The target was the uncharacterized 9.8 kDa protein from the Gp55-nrdG intergenic region of Enterobacteria phage T4: MNEALINDLRLAGYEVNTNGIGLTQIEGNGFILEYEFSQWWLYANYGELIEYVDQFDSLDAALGAANLMKCLKLIHPLCFKIGLQIL

The starting design was a 71-residue minibinder: QTLMEQWEANKLAEKAKLLPVLKTIDEKIAASSSEAVREALRRESNDLKRDFKKEHLRKLYEVQKRIREMQ

Co-folded model of the target and the binder:
């Protein structure tokens, strides 16, 4: 991930971490994306619970899913929880 | 801290054991002439990756909980 993209993500309010074990993480409101095994892994972040949601080959697809997940969570929390369990 | 460093080291060690298994599956996929066999192997590979990530997320949560309890 290049520095310009990292800066753009941080300006948008995301936390972007590059750790010493080589993993890139993007943390937003209610989600975590982690790049591993050549894919972006999307997790729902409930604070004390982190649940797997899906995997994506591209960052654009992963961010699209993360933003959709955030939108559903704001509109109807019960439907969001049931939807995550079905996915 | 030391707990986070232990978690990182353990994850890297377990990943190092998993990577040759994943490579072997990739080689079997490349050698297979059957789409059904390739699809089963791809599912096996993905299941291993998901299980690895699930287990190490669970361990991370336990480490973070212990750190909060020490504060």
């Amino acid at each position: 991930m290049n520095e310009a993209l990292i800066n753009d993500l941080r300006l948008a309010g995301y936390e972007v971490n590059t750790n010493g074990i080589g993993l890139t993480q993007i943390e937003g409101n209610g989600f975590i994306l982690e790049y591993e095994f050549s894919q972006w892994w999307l997790y729902a972040n409930y604070g004390e619970l982190i649940e797997y949601v899906d995997q994506f080959d591209s960052l654009d697809a992963a961010l699209g899913a993360a933003n959709l997940m955030k939108c559903l969570k704001l509109i109807h929390p019960l439907c969001f929880k049931i939807g995550l369990q079905i996915l | 801290q030391t707990l986070m460093e232990q978690w990182e080291a353990n994850k890297l060690a377990e990943k190092a054991k998993l990577l040759p298994v994943l490579k072997t599956i990739d080689e079997k996929i490349a050698a297979s002439s059957s789409e059904a066999v390739r699809e089963a192997l791809r599912r096996e590979s993905n299941d291993l990756k998901r299980d690895f990530k699930k287990e190490h997320l669970r361990k991370l949560y336990e480490v973070q909980k212990r750190i909060r309890e020490m504060q």

The site lay across the target's strands and adjoining loops, where aromatic F37, W41, Y43 and Y52 accompanied acidic E34 and E36. The binder's first helix met target I21, E36 and F37, while its second crossed the strands as far as target I50. All structures and binding effects here came from computation, with nothing measured. Each design was built on and compared with the best so far, called the parent.

## Design 1

The L12->I/R50->W/Y61->R variant was predicted to bind the target far worse than the starting design. Binder I12 still touched target I21, W50 traded target W41 for Y43 while keeping Y52, and R61 formed a salt bridge with target E27. These contacts did not explain so large a loss, and the replacements were dropped.

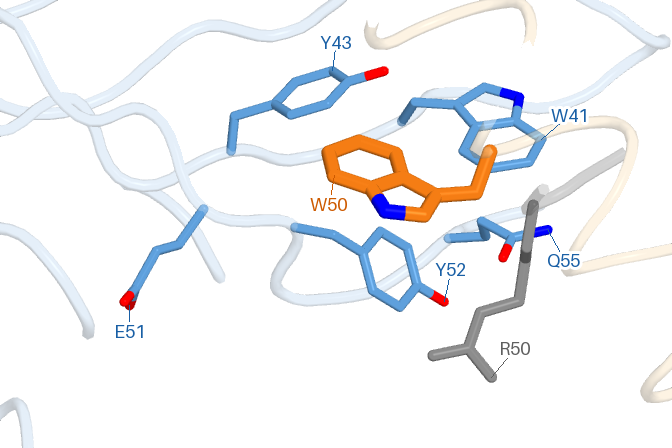
R50->W near target W41, Y43 and Y52, with the old side chain gray, the new one orange and the target's residues blue. In every panel, a dashed line is a polar contact in that particular model; a bond that most other predictions lack is treated as absent in the text.

## Design 2

N46->E/F52->M/K53->I gave what was expected to be a better binder, and it became the parent. On helix 2, I53 gave up lysine's salt bridges and nestled against target E34, E36, F37, W41 and Y43 in a shifted pose. Binder E46 kept the hydrogen bond to target Q55, and M52 stayed on target F37. Isoleucine may have suited the aromatic rings, but its contribution was not isolated.

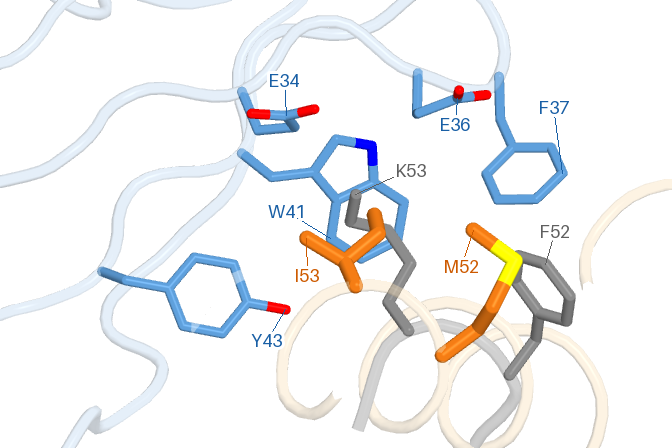
K53->I and F52->M with target E34, E36, F37, W41 and Y43.

## Design 3

The computed effect of K49->I/I53->R/Y61->R was strongly unfavorable for binding. In the parent, binder K49 and I53 had both rested on target F37 and W41, and binder Y61 on target G47 and E48. The variant could not be placed reliably, leaving no new contacts to interpret, and it was discarded.

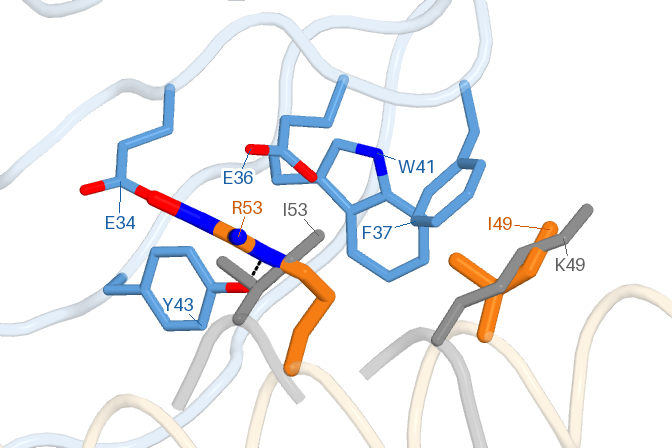
I53->R and K49->I with target E34, E36, F37 and W41.

## Design 4

Predicted affinity for I53->K/E55->K/Y61->N went down, so the parent stood. Binder K53 recovered its salt bridges to target E34 and E36, but the pose moved and binder K11 lost its bridge to target E34. Binder N61 met target L49 and I50, bonding to the latter's backbone, while binder position 55 remained out of steady contact. No single replacement could be blamed.

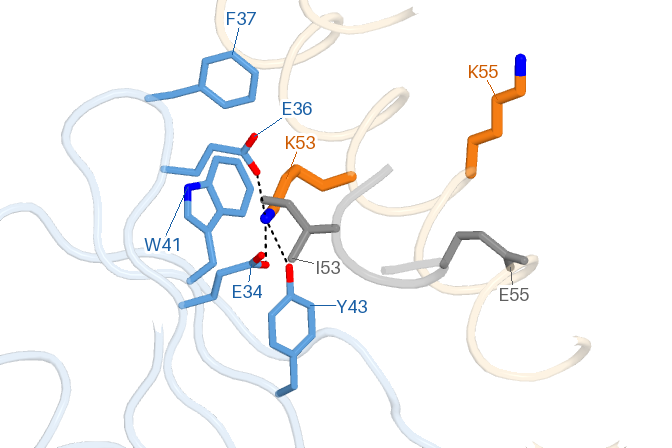
I53->K and E55->K with target E34, E36, W41 and Y43.

## Design 5

With Q6->E/K15->R/Q64->K applied, binding was expected to go down, and none was kept. Binder R15 retained the salt bridge to target E36 but lost lysine's packing against target E36 and F37, and binder K11 also let go of that glutamate. These helix 1 losses may have outweighed K64's new bridges to target E15 and E27. Binder position 6 had no lasting contact either way.

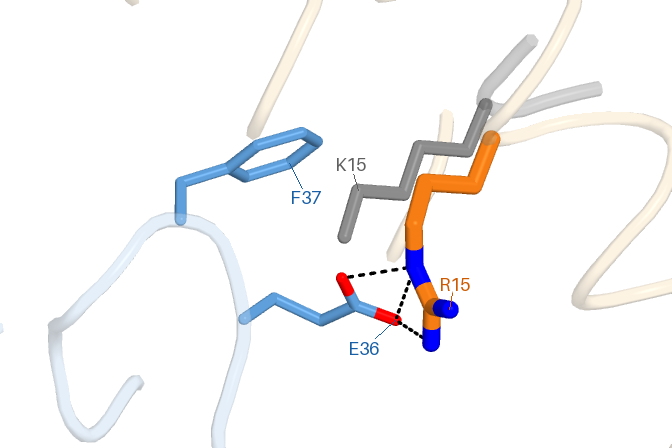
K15->R beside target E36 and F37.

## Design 6

The prediction was that K11->Y/K15->R/I53->K strengthened binding, making this the parent. Binder Y11 exchanged lysine's salt bridges for packing against target I21 and E36, plus a hydrogen bond to the latter. Binder R15 paired with target E36, and K53 with target E34 and E36. The pose shifted, bringing binder E8 and L12 onto target I21.

Both K15->R and I53->K had appeared in losing designs, which pointed to the tyrosine or the combination. Its ring plausibly covered the hydrophobic loop residue while its hydroxyl served the acid.

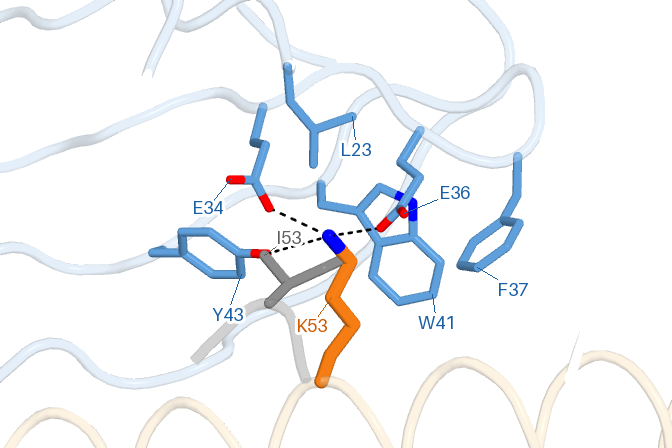
I53->K among target E34, E36, W41 and Y43.

## Design 7

The E39->A/E46->N/M52->F variant was modelled as binding slightly better and was carried forward. It restored the binder's original residues at 46 and 52. N46 only grazed target Q39 and Q55, where glutamate had made hydrogen bonds, and binder position 39 stayed clear of the interface. F52 lay against target F37 as methionine had, now joined by binder L18, which may account for the small gain.

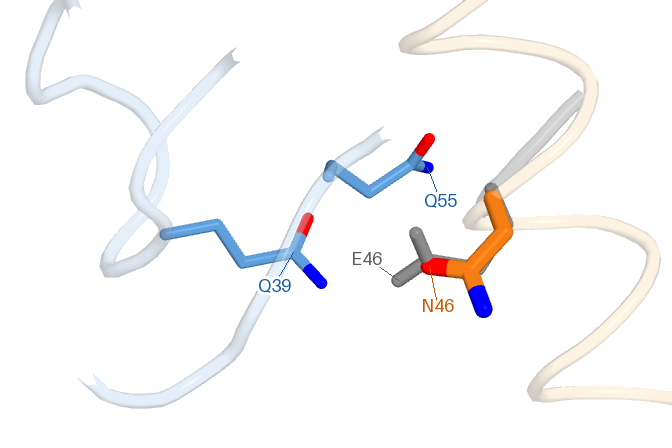
E46->N beside target Q39 and Q55.

## Design 8

R50->M/Q64->K/R68->Y left the binder on par with the parent in predicted binding, and was not adopted. M50 leaned on target Y52 as arginine had, suggesting that this contact needed no charge. Binder K64 gained a hydrogen bond to the target's G47 backbone and contact with its E48, while Y68 largely lost arginine's hold on that glutamate.

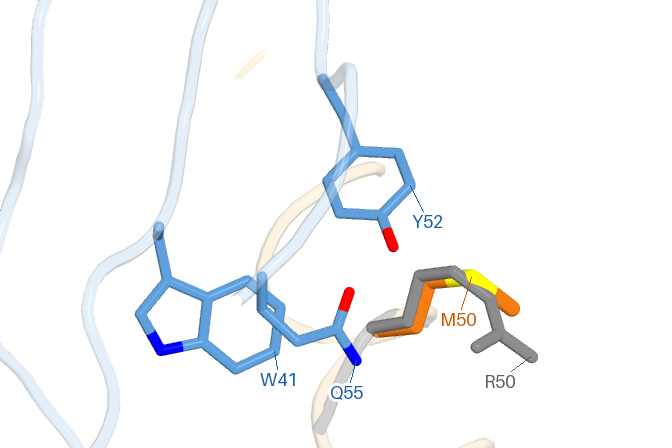
R50->M near target W41, Y52 and Q55.

## Design 9

The modelled effect of L18->M/N46->H/K49->M was neutral, and the parent stayed. Both methionines preserved the earlier contacts, M18 with target F37 and M49 with target F37 and W41, so binder K49 had probably contributed through its hydrocarbon stem. H46 added a hydrogen bond to target Q55 without evident net benefit.

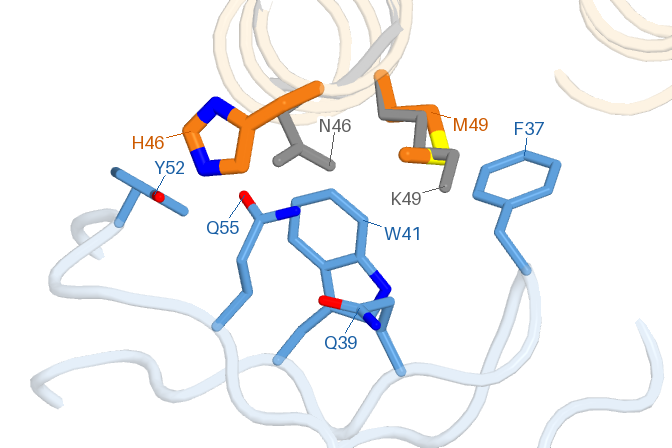
K49->M and N46->H with target F37, W41 and Q55.

## Design 10

Predicted affinity for Y11->K/R15->Q/Y61->N fell steeply, and the design was set aside. Binder K11 formed a salt bridge with target E36 but lacked tyrosine's contact with target I21, which binder W7 and E8 also left. Q15 held target E36 by a hydrogen bond instead of a salt bridge, and N61 traded target E48 for a bond to the target's I50 backbone. Helix 1 loosening from the loop was one plausible cause.

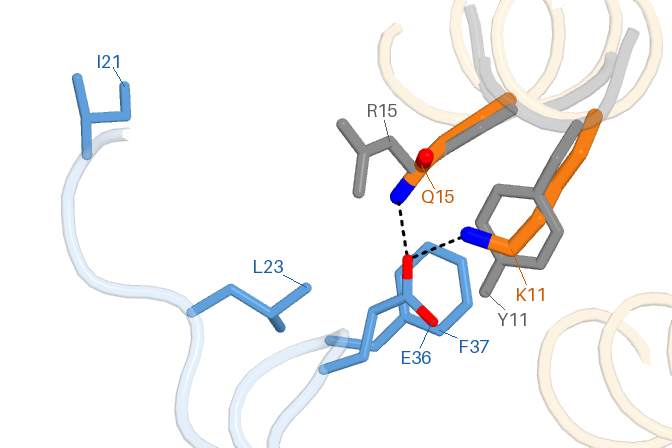
R15->Q and Y11->K with target I21, E36 and F37.

## Design 11

Once Y11->K/L57->F/R68->K was applied, expected binding dropped sharply, so the parent was retained. The replacements disturbed places all along the interface: binder Y11 had covered target I21 and E36, L57 had met target Y43, I50 and Y52, and R68 had reached target E48. The new arrangement was too uncertain to show which mattered.

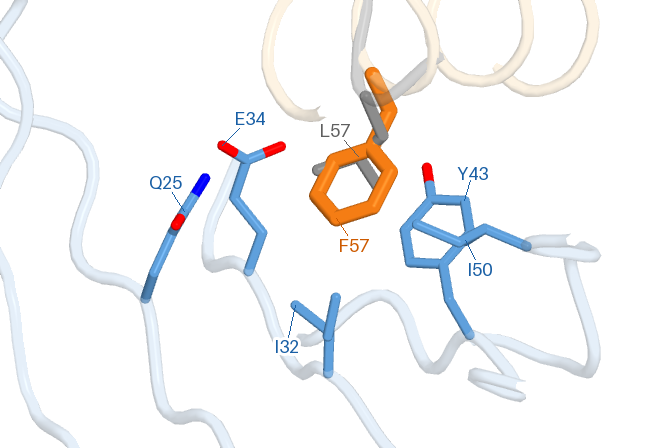
L57->F near target I32, Y43 and I50, with the old binder laid onto the new pose.

## Design 12

The calculation suggested that Y11->I/K49->I/K53->W greatly weakened binding, and it went no further. No dependable pose emerged. Binder Y11 and K53 had supplied polar partners for the target's acidic patch at E34 and E36, and losing both together may have been too costly. Binder K49's contact with target F37 and W41 was also at stake.

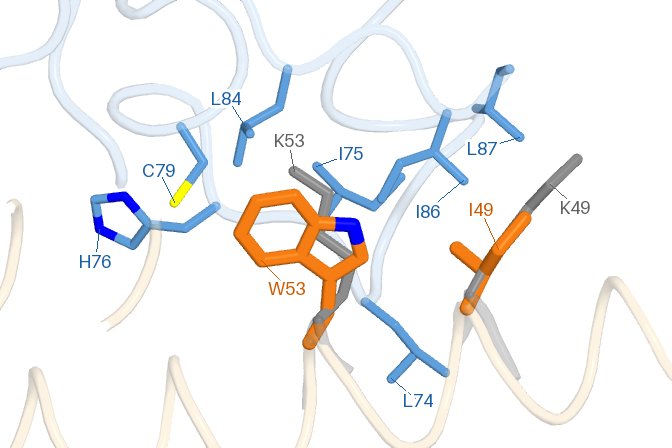
K53->W and K49->I with target L74, I75, H76 and L84, the old binder overlaid on the new pose.

## Design 13

The R15->S/D51->A/K54->I variant was computed to bind far worse and was rejected. Binder S15 lost arginine's hold on target E36 and F37, presumably being too short to reach. The pose shifted, and binder L18 and L19 came off target F37 too. I54 moved from target Y52 to target Y43, I50 and E51, which may also have mattered, while binder position 51 made no steady contact before or after.

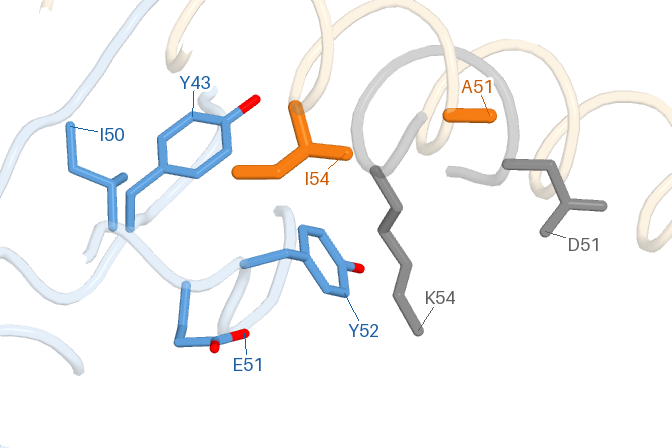
K54->I and D51->A with target Y43, I50, E51 and Y52.

## Design 14

L18->Y/K53->F/L57->I made for a much poorer predicted binder, and the parent remained. Phenylalanine could supply neither binder K53's salt bridges to target E34 and E36 nor its hydrogen bond to target Y43. The other replacements altered leucines that had rested on the target's aromatic rings. Without a trustworthy placement, the cause stayed open.

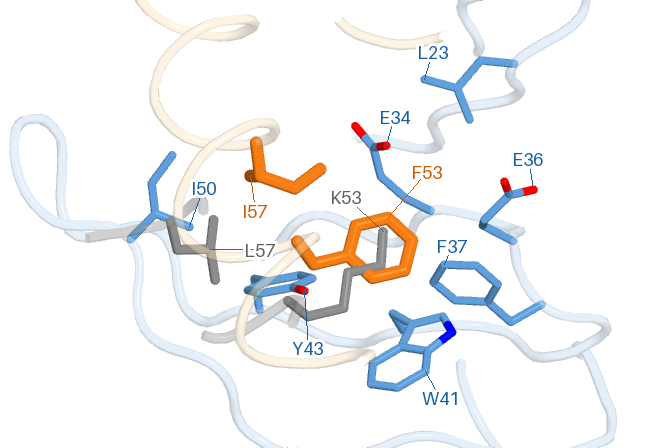
K53->F and L57->I with target E34, E36, Y43 and I50.

## Design 15

The predicted effect of E8->V/R50->F/Q64->K was unfavorable, and it was not kept. Binder V8 held target I21 but lost target G20, F50 stayed on target Y52, and K64 merely brushed target I50. Nearby, binder K53 lost its hydrogen bond to target Y43, and binder K54 and L57 lost some packing. A rigid ring at 50 may have unsettled helix 2.

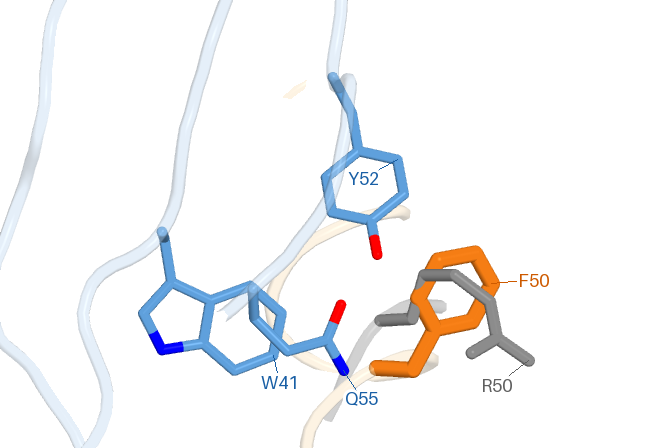
R50->F near target W41, Y52 and Q55.

## Design 16

Predicted affinity for N10->D/N46->R/K49->A stayed about the same, leaving the parent in place. Even alanine at binder 49 touched target F37 and W41, and binder K53 gained contact with target F37, so a long side chain at 49 seemed dispensable. R46 skimmed target Q39 and Q55 as asparagine had, and binder position 10 remained outside the interface.

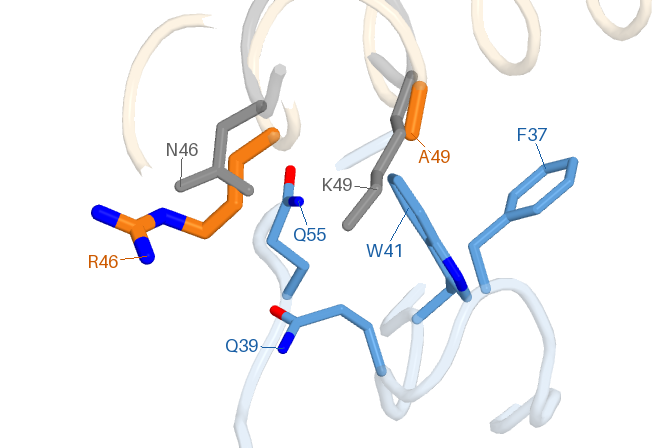
K49->A and N46->R with target F37, Q39, W41 and Q55.

## Design 17

With Y11->F/N46->T/K53->F applied, binding was expected to fall a long way, and the design was dropped. Its position on the target was unresolved. The phenylalanines removed the binder's Y11 hydroxyl and K53 charge, both of which had engaged target E36. Since binder position 46 had tolerated varied residues, these were likelier causes than the threonine.

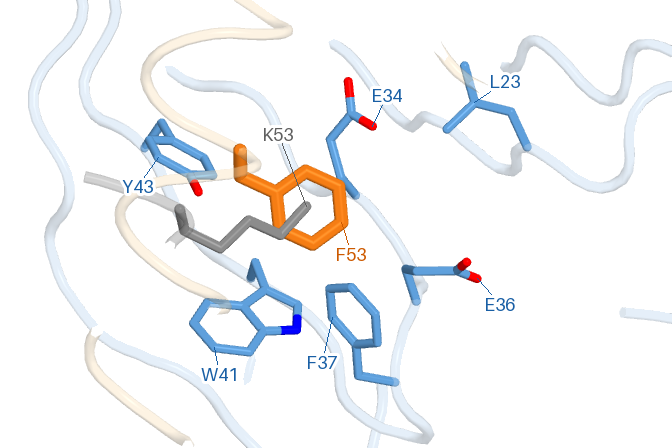
K53->F among target E34, E36, W41 and Y43.

## Design 18

The expectation was that R15->Q/R43->E/N46->R left binding essentially unchanged, so the parent was kept. Binder Q15 replaced the salt bridge to target E36 with a hydrogen bond and left target F37, which binder K53 now touched. R46 lay against target Q55, and binder position 43 had no stable contact. Glutamine's acceptability here suggested that design 10 suffered mainly from replacing one or both tyrosines.

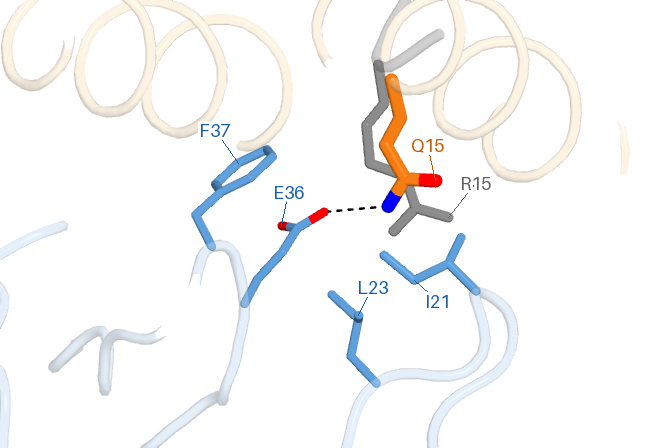
R15->Q with target I21, L23, E36 and F37.

## The resulting binder

The best overall was design 7: QTLMEQWEANYLAERAKLLPVLKTIDEKIAASSSEAVRAALRRESNDLKRDFKKEHLRKLYEVQKRIREMQ

It differed from the start only by K11->Y/K15->R/E39->A, yet was predicted to bind far better, with a confidently modelled interface.

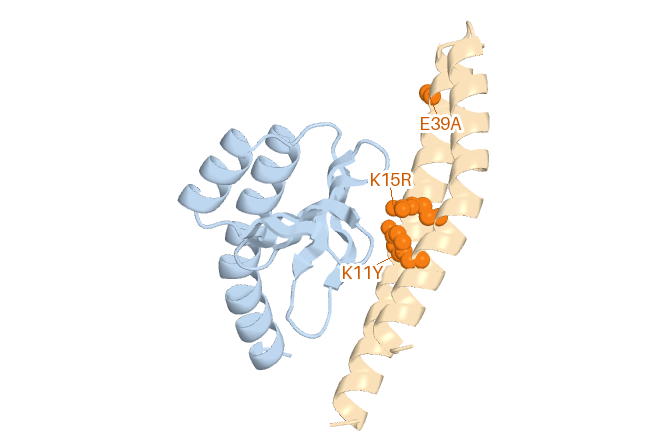
The final complex, with the target pale blue, the binder pale orange and K11->Y/K15->R/E39->A as orange spheres.

## What the target wanted

Replacements always came in groups, so these preferences are inferences. On helix 1, the predictions favored tyrosine at binder 11, spanning target I21 and E36; every design that removed it fared far worse. At binder 15 they favored a polar side chain long enough to reach target E36. Arginine served and glutamine could be tolerated, whereas serine accompanied a large loss.

On helix 2, they favored lysine at binder 53 alongside Y11, its charge meeting target E34 and E36 and its stem lying on target W41. Isoleucine worked in an earlier setting, but every design with arginine, phenylalanine or tryptophan there lost heavily. Hydrophobic binder L18, L19, L22 and F52 surrounded target F37, and binder L57 covered target Y43, I50 and Y52. Binder Y61 seemed worth keeping against target E48 and L49, as all designs replacing it lost ground.

Binder 46 was permissive, 49 accepted methionine or alanine, and 50 accepted methionine. The predictions argued against aromatic rings at binder 50 or 53, and against giving up contacts around target I21, E36 and F37 for salt bridges at the edge of the site.